Q: A phenylalanine sits among the charged and polar side chains of one helix in this target, a bacterial nucleotidyltransferase. Here is the target: MKSDIAYALEKLKDAVERLKEGVAAAGSGLEKDGVIQRFEFSFELMWKAGKLILEDKGIIAANPKDVLKGMFRQGWLKNENGALDMLEDRNKMAHVYSRKAAEVIYVRIKESHADYIEQAYKSLNSAVKEDK

And here is the starting design, a 63-residue minibinder: DDEIDDDEFYDVFYDFLLANDGFDFFDSDEFFAAVAAAKPGLPPRARRIFDRYLRILRARRAQ

Computed backbone of the complex, before any changes:
Amino acid sequence: MKSDIAYALEKLKDAVERLKEGVAAAGSGLEKDGVIQRFEFSFELMWKAGKLILEDKGIIAANPKDVLKGMFRQGWLKNENGALDMLEDRNKMAHVYSRKAAEVIYVRIKESHADYIEQAYKSLNSAVKEDK
Amino acid sequence: DDEIDDDEFYDVFYDFLLANDGFDFFDSDEFFAAVAAAKPGLPPRARRIFDRYLRILRARRAQ
């Protein structure tokens, strides 16, 4: 395994653990904002790790949408729409000033996105451990 | 602010969090202090991205 891929997967593993801890513990609005931050970071780590692994396989994708589609075609993501929904929510957070609107996205993180990113980590980790 | 590309916004955000061991507190004074300390060393476009990020956090915090 190349050192940059190993580093990316280690950081993603740690970020997933912190994201899940936050989801399990958050109650206040401020704590939910912290969970959103952990989601944003974990999502960035996920698609950037996928990008490095795709590049190692000779597949070049420059933007997050194309990387996610490429990861799905490799069988590393359980469904394409779930990944694209996360990208949409990440983008919305760059424009969302309302705490109420942020809580809608928080609920999606808690109910879907955190588990999706955890499964994506497991799939990427397994894919890297295969000798190709 | 309206001109900031979302992917660029999150690249700046990602680089900052990675350098700061994945900060997870929008509302902590430590996070705001770390961002304030980093801003003078940033190109003007990255500074605008941090300014927007802080405005968003402060707006949520005030509600």

What kind of evidence do we have?

A: Every structure and outcome is a computed prediction, and no affinity is measured.

Q: Is p.Arg60Glu/p.Gln63Asp worth keeping for binding?

A: No, predicted binding falls sharply. In the parent sequence, the best design so far, Arg60 and Gln63 at the binder's tail hydrogen-bond to the backbone of target Met93, Val96, Tyr97 and Arg99. The mutant cannot be placed reliably. Carboxylates cannot donate hydrogen bonds to backbone carbonyls, which may contribute.

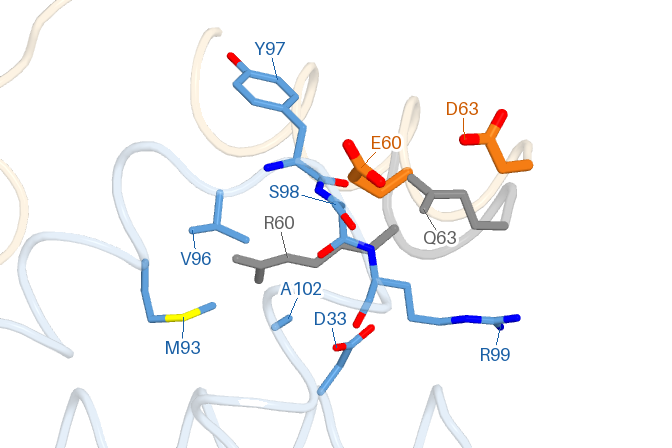
p.Arg60Glu/p.Gln63Asp overlaid on the parent pose near target Met93, Val96, Tyr97 and Arg99, with old side chains gray, new ones orange and target residues blue. The close-ups each come from a single predicted structure, whose polar contacts are dashed; the text goes by what most predictions agree on, which may be fewer bonds.

Q: What is the expected outcome of p.Phe13Trp/p.Tyr14Trp?

A: Binding is likely much impaired. On the binder's first helix, Trp14 keeps the tyrosine's contacts with target Phe41, Glu44, Leu45 and Lys48. Trp13, however, only grazes target Glu40, where phenylalanine rests against both Gln37 and Glu40. The larger rings may fit poorly.

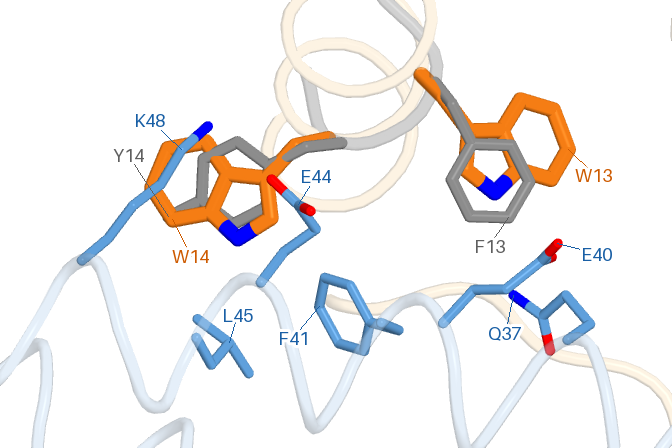
p.Phe13Trp/p.Tyr14Trp beside target Gln37, Glu40, Phe41 and Lys48.

Q: Is p.Asp7Ala/p.Leu18Lys a gain or a loss?

A: A large predicted loss, with no dependable pose. Alanine cannot make Asp7's salt bridge to target Arg90, and lysine puts a charge where Leu18 lies against target Phe41. Either could be responsible.

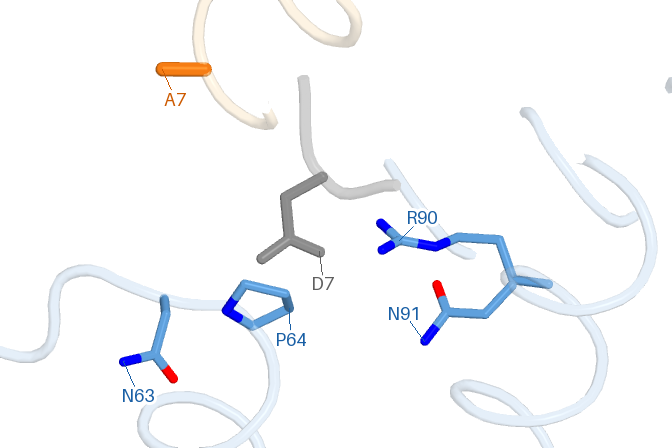
p.Asp7Ala overlaid on the parent pose near target Pro64 and Arg90.

Q: Does p.Phe9Tyr/p.Tyr53Arg improve on the parent sequence?

A: Yes, predicted binding improves, and this becomes the parent sequence. Tyr53, on the third helix, hardly reaches target Gln37 and Glu40, whereas arginine hydrogen-bonds to the first and forms a salt bridge with the second. Position 9 still rests on target Ala94, so the long, positive side chain seems the likelier contributor.

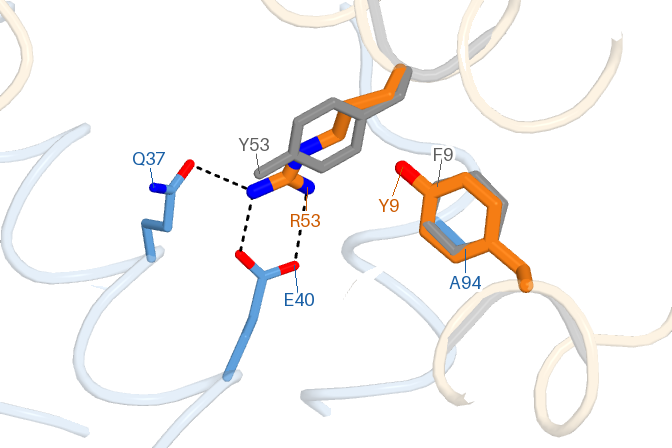
p.Phe9Tyr/p.Tyr53Arg with target Gln37, Glu40 and Ala94.

Q: Would p.Asp7Ser/p.Phe31Trp be worth adopting?

A: No, modelled binding declines. Trp31, on the second helix, makes fuller contact with target Gln37 than phenylalanine does. But Ser7 gives up the salt bridge to target Arg90 and most contact with Pro64, which plausibly costs more.

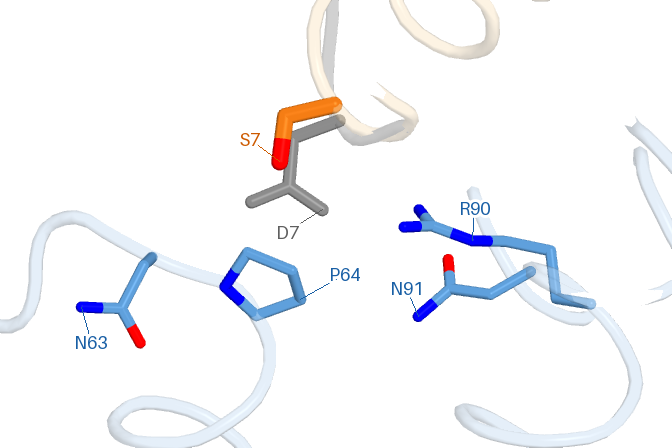
p.Asp7Ser near target Pro64 and Arg90.

Q: What is expected of p.Asp29Ala/p.Phe31Thr?

A: Binding is likely improved, and both changes join the parent sequence. Thr31 sits against target Gln37 and hydrogen-bonds to it, which the glancing phenylalanine cannot do. Ala29 brushes target Leu30 and replaces a charge with no stable target partner. Either may help.

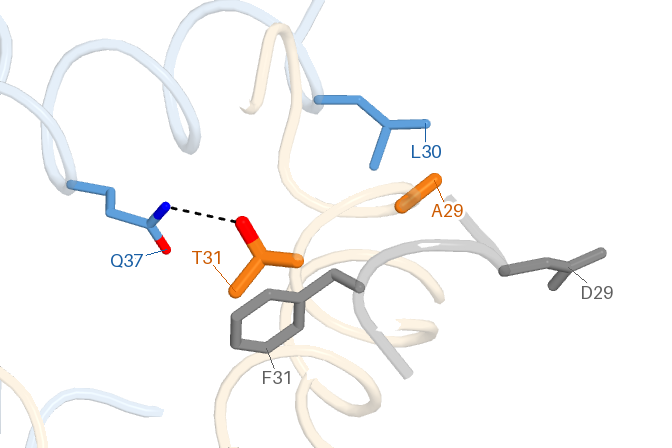
p.Asp29Ala/p.Phe31Thr beside target Leu30 and Gln37.

Q: Gain or loss for p.Asp21Leu/p.Asp27Asn/p.Arg55Tyr?

A: A heavy loss in the model. In the loop after the binder's first helix, Leu21 loses aspartate's salt bridge to target Lys11, while Asn27 keeps contact with target Leu30 but not Glu31. Tyr55 gains packing against target Tyr97, yet binder Arg60 slips off target Arg99 and Ala102. The added aromatic contact apparently cannot compensate.

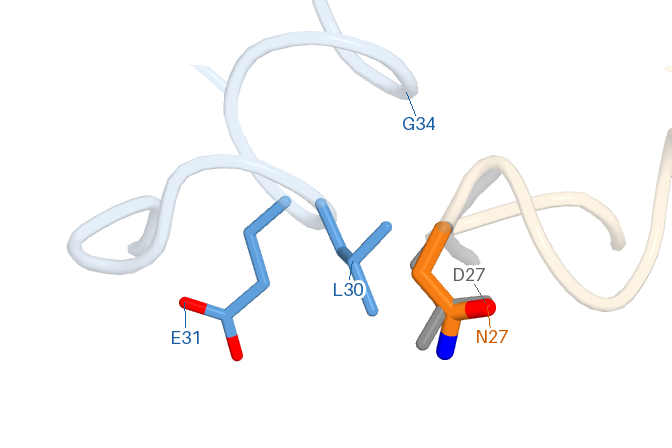
p.Asp27Asn near target Leu30, Glu31 and Gly34.

Q: Does p.Asp7Tyr/p.Arg53Glu bind better than the parent sequence?

A: No, it is predicted to be far worse, and its position is uncertain. Neither new residue can maintain the old salt bridge, to target Arg90 and Glu40 respectively, and Glu53 would probably repel Glu40.

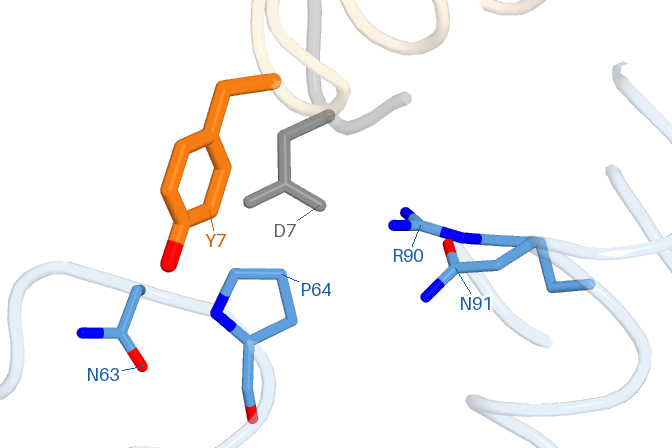
p.Asp7Tyr overlaid on the parent pose near target Pro64 and Arg90.

Q: Should we keep p.Asp6Ile/p.Asp21Glu/p.Arg53Asn?

A: No, computed binding drops steeply. Glu21 preserves the bridge to target Lys11. Ile6 still touches target Asn91 but lacks aspartate's hydrogen bond to His95, and binder Tyr10 loses target Ala94. Asn53, shorter and neutral, loses arginine's hold on target Gln37 and Glu40, a plausible main cause.

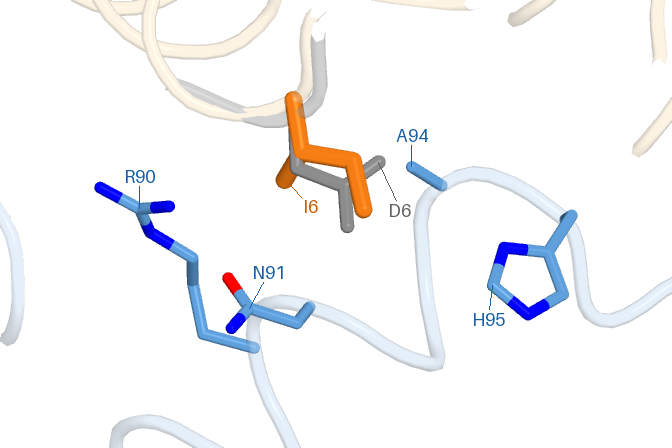
p.Asp6Ile beside target Asn91, Ala94 and His95.

Q: What is the forecast for p.Asp24Asn/p.Arg53Tyr/p.Gln63Ser?

A: Binding is likely impaired. Asn24 trades salt bridges with target Arg18 and Arg38 for a hydrogen bond to Arg18. Tyr53 merely skims target Gln37, and Ser63 bonds to the backbone of target Arg99 but no longer Tyr97. New contacts from binder Gly22 and Phe23 seem not to offset the lost charge pairs.

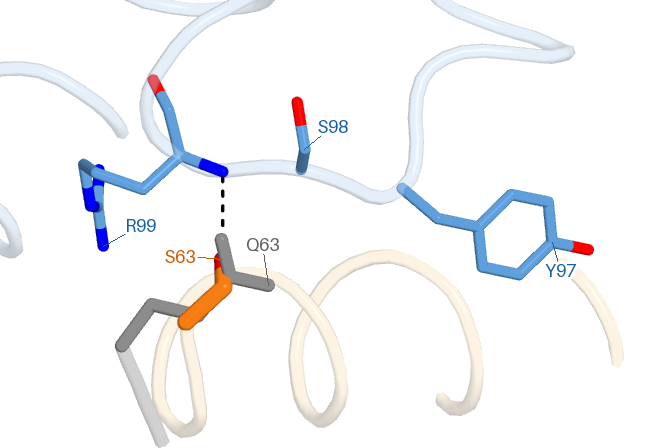
p.Gln63Ser beside target Tyr97, Ser98 and Arg99.

Q: Is p.Tyr9Leu/p.Tyr10Phe a gain or a loss?

A: A predicted loss. Leu9 still meets target Ala94, and Phe10 keeps the tyrosine's packing while adding target Met93. However, Tyr10's hydrogen bonds to target Glu40 and the backbone of Arg90 and Ala94 disappear. That suggests the hydroxyl matters, though it is never removed alone.

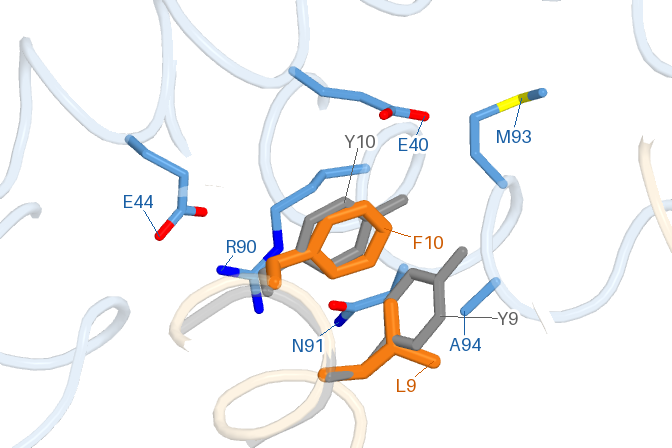
p.Tyr9Leu/p.Tyr10Phe with target Glu40, Arg90, Met93 and Ala94.

Q: Does p.Asp7Glu/p.Arg53Ala/p.Ala59Arg improve binding?

A: No, predicted binding declines greatly. Glu7 retains the bridge to target Arg90, and Arg59 rests on target Tyr97 as alanine does. Ala53 cannot reach target Gln37 or Glu40, again pointing to the value of arginine there.

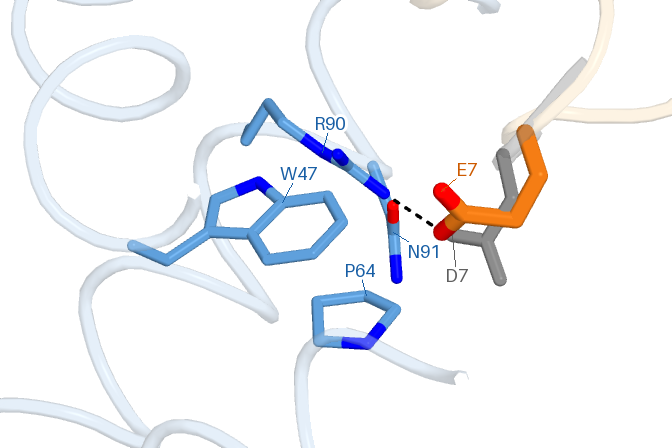
p.Asp7Glu near target Trp47, Pro64 and Arg90.

Q: Would p.Asp6Pro/p.Leu17Ala/p.Phe25Ala be worth adopting?

A: Yes, predicted binding improves greatly, making this the parent sequence. Pro6 keeps contact with target Asn91 without the His95 hydrogen bond. Ala17 holds target Phe41 but releases Gln37, and Ala25 gives up faint contacts with target Gln37 and Arg38.

Meanwhile binder Phe23 settles against target Gln37, Arg38 and Phe41, perhaps because its smaller neighbours make room. Proline may also suit the start of the helix. No change can be credited alone, and the gain comes despite binder Tyr10 losing target Ala94 and binder Asp24 losing its bridge to target Arg38.

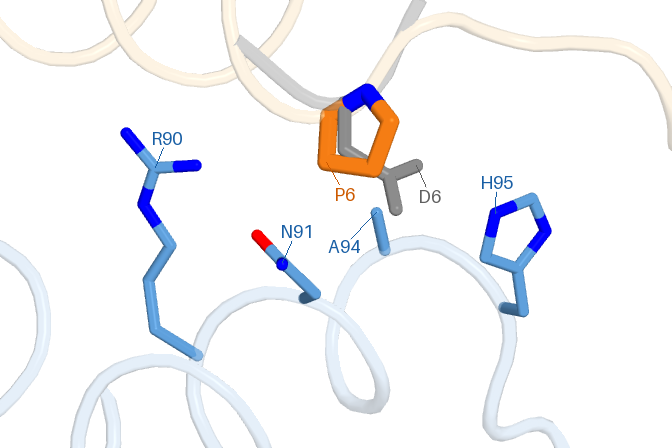
p.Asp6Pro beside target Asn91, Ala94 and His95.

Q: What is expected of p.Phe32Leu/p.Arg52Lys?

A: Binding is likely reduced. Leu32 retains little of the ring's contact with target Gln37. Lys52 keeps the hydrogen bond to target Ala94's backbone but misses His95, perhaps because arginine's broader tip is better at spanning both. Binder Asp21 also loses its bridge to target Lys11.

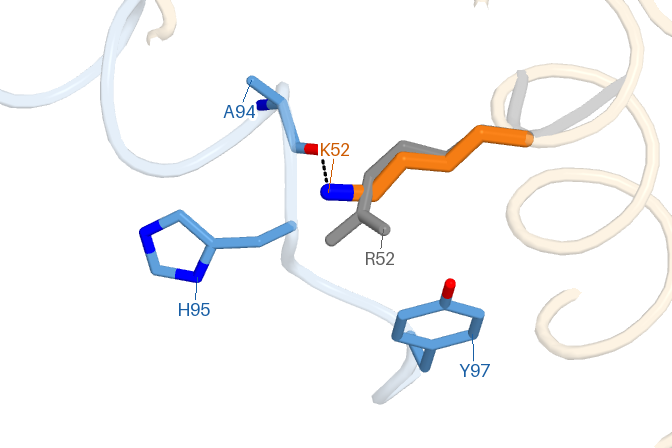
p.Arg52Lys near target Ala94, His95 and Tyr97.

Q: Gain or loss for p.Tyr14Ile/p.Ala17Leu/p.Arg52Tyr?

A: A large computed loss. Tyr52 preserves arginine's hydrogen bonds to target Ala94 and His95, but Ile14 falls short of target Lys48, which tyrosine reaches. Leu17 still contacts target Phe41, while binder Phe23 leaves target Gln37, consistent with renewed crowding.

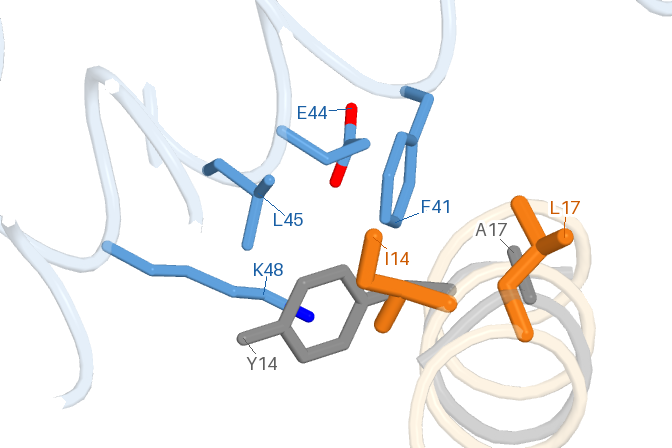
p.Tyr14Ile/p.Ala17Leu with target Phe41, Glu44, Leu45 and Lys48.

Q: Does p.Tyr9Thr/p.Ala29Phe/p.Arg55Asn improve on the parent sequence?

A: No, modelled binding is much weaker. Thr9 loses target Ala94, and position 55 remains marginal at target Tyr97. Ala29 by now nestles against target Asp33 and Gln37, whereas Phe29 offers only a backbone hydrogen bond to Gln37. Binder Phe13 also loses its packing on target Gln37, Glu40 and Phe41, suggesting a disturbed fit.

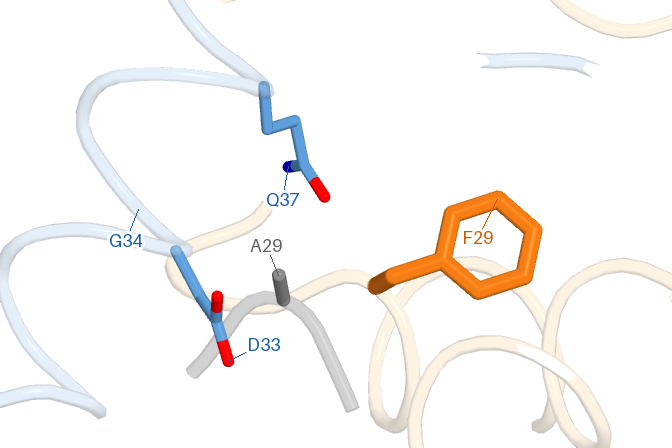
p.Ala29Phe beside target Asp33, Gly34 and Gln37.

Q: Is p.Asp2Glu/p.Phe13Leu/p.Phe32Ile worth keeping?

A: No, expected binding falls a long way. Position 2 loses only a faint touch on target His95, but Leu13 loses target Gln37, Glu40 and Phe41, and Ile32 loses Gln37. The branched side chains apparently lack the reach of the flat rings.

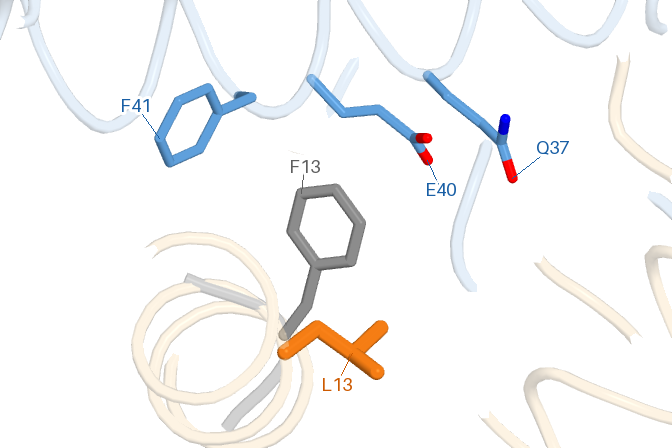
p.Phe13Leu near target Gln37, Glu40 and Phe41.

Q: Which design comes out best overall?

A: The one combining p.Phe9Tyr/p.Tyr53Arg, p.Asp29Ala/p.Phe31Thr and p.Asp6Pro/p.Leu17Ala/p.Phe25Ala. It is predicted to bind far better than the start, with a confidently modelled interface, although Thr31's contact with target Gln37 is no longer among its steady ones.

Its sequence is: DDEIDPDEYYDVFYDFALANDGFDAFDSAETFAAVAAAKPGLPPRARRIFDRRLRILRARRAQ

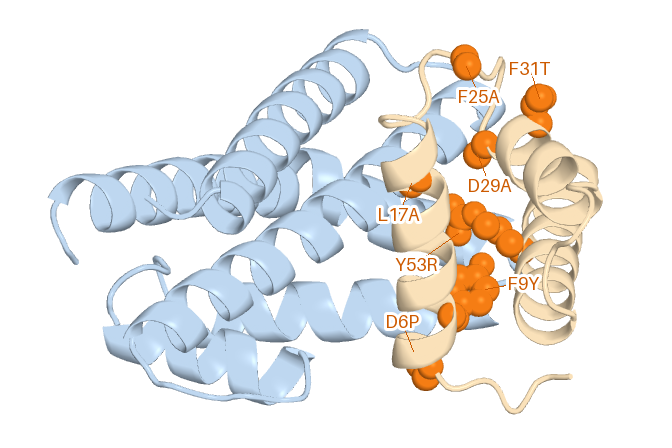
The final complex, with the target pale blue, the binder pale orange and side chains that differ from the start as orange spheres.

Q: What does this target want from a binder?

A: The predictions favor aromatic and nonpolar packing around target Phe41 and Gln37, from binder Phe13, Tyr14, Leu18, Phe23 and Phe32, with small residues at 17, 25 and 29. They also favor matched charges: binder Arg53 with target Glu40, Asp7 with target Arg90, Asp11 with target Lys48, Asp21 with target Lys11 and Asp24 with target Arg18. Binder Tyr10, Arg52, Arg60 and Gln63 supply hydrogen bonds to the target backbone between Arg90 and Arg99.

Because changes come in groups, individual roles remain inferences. Still, the predictions argue against replacing Arg53, neutralizing Asp7, removing Tyr10's hydroxyl, making the tail acidic, or swapping the rings at 13 and 14 for either tryptophan or branched side chains.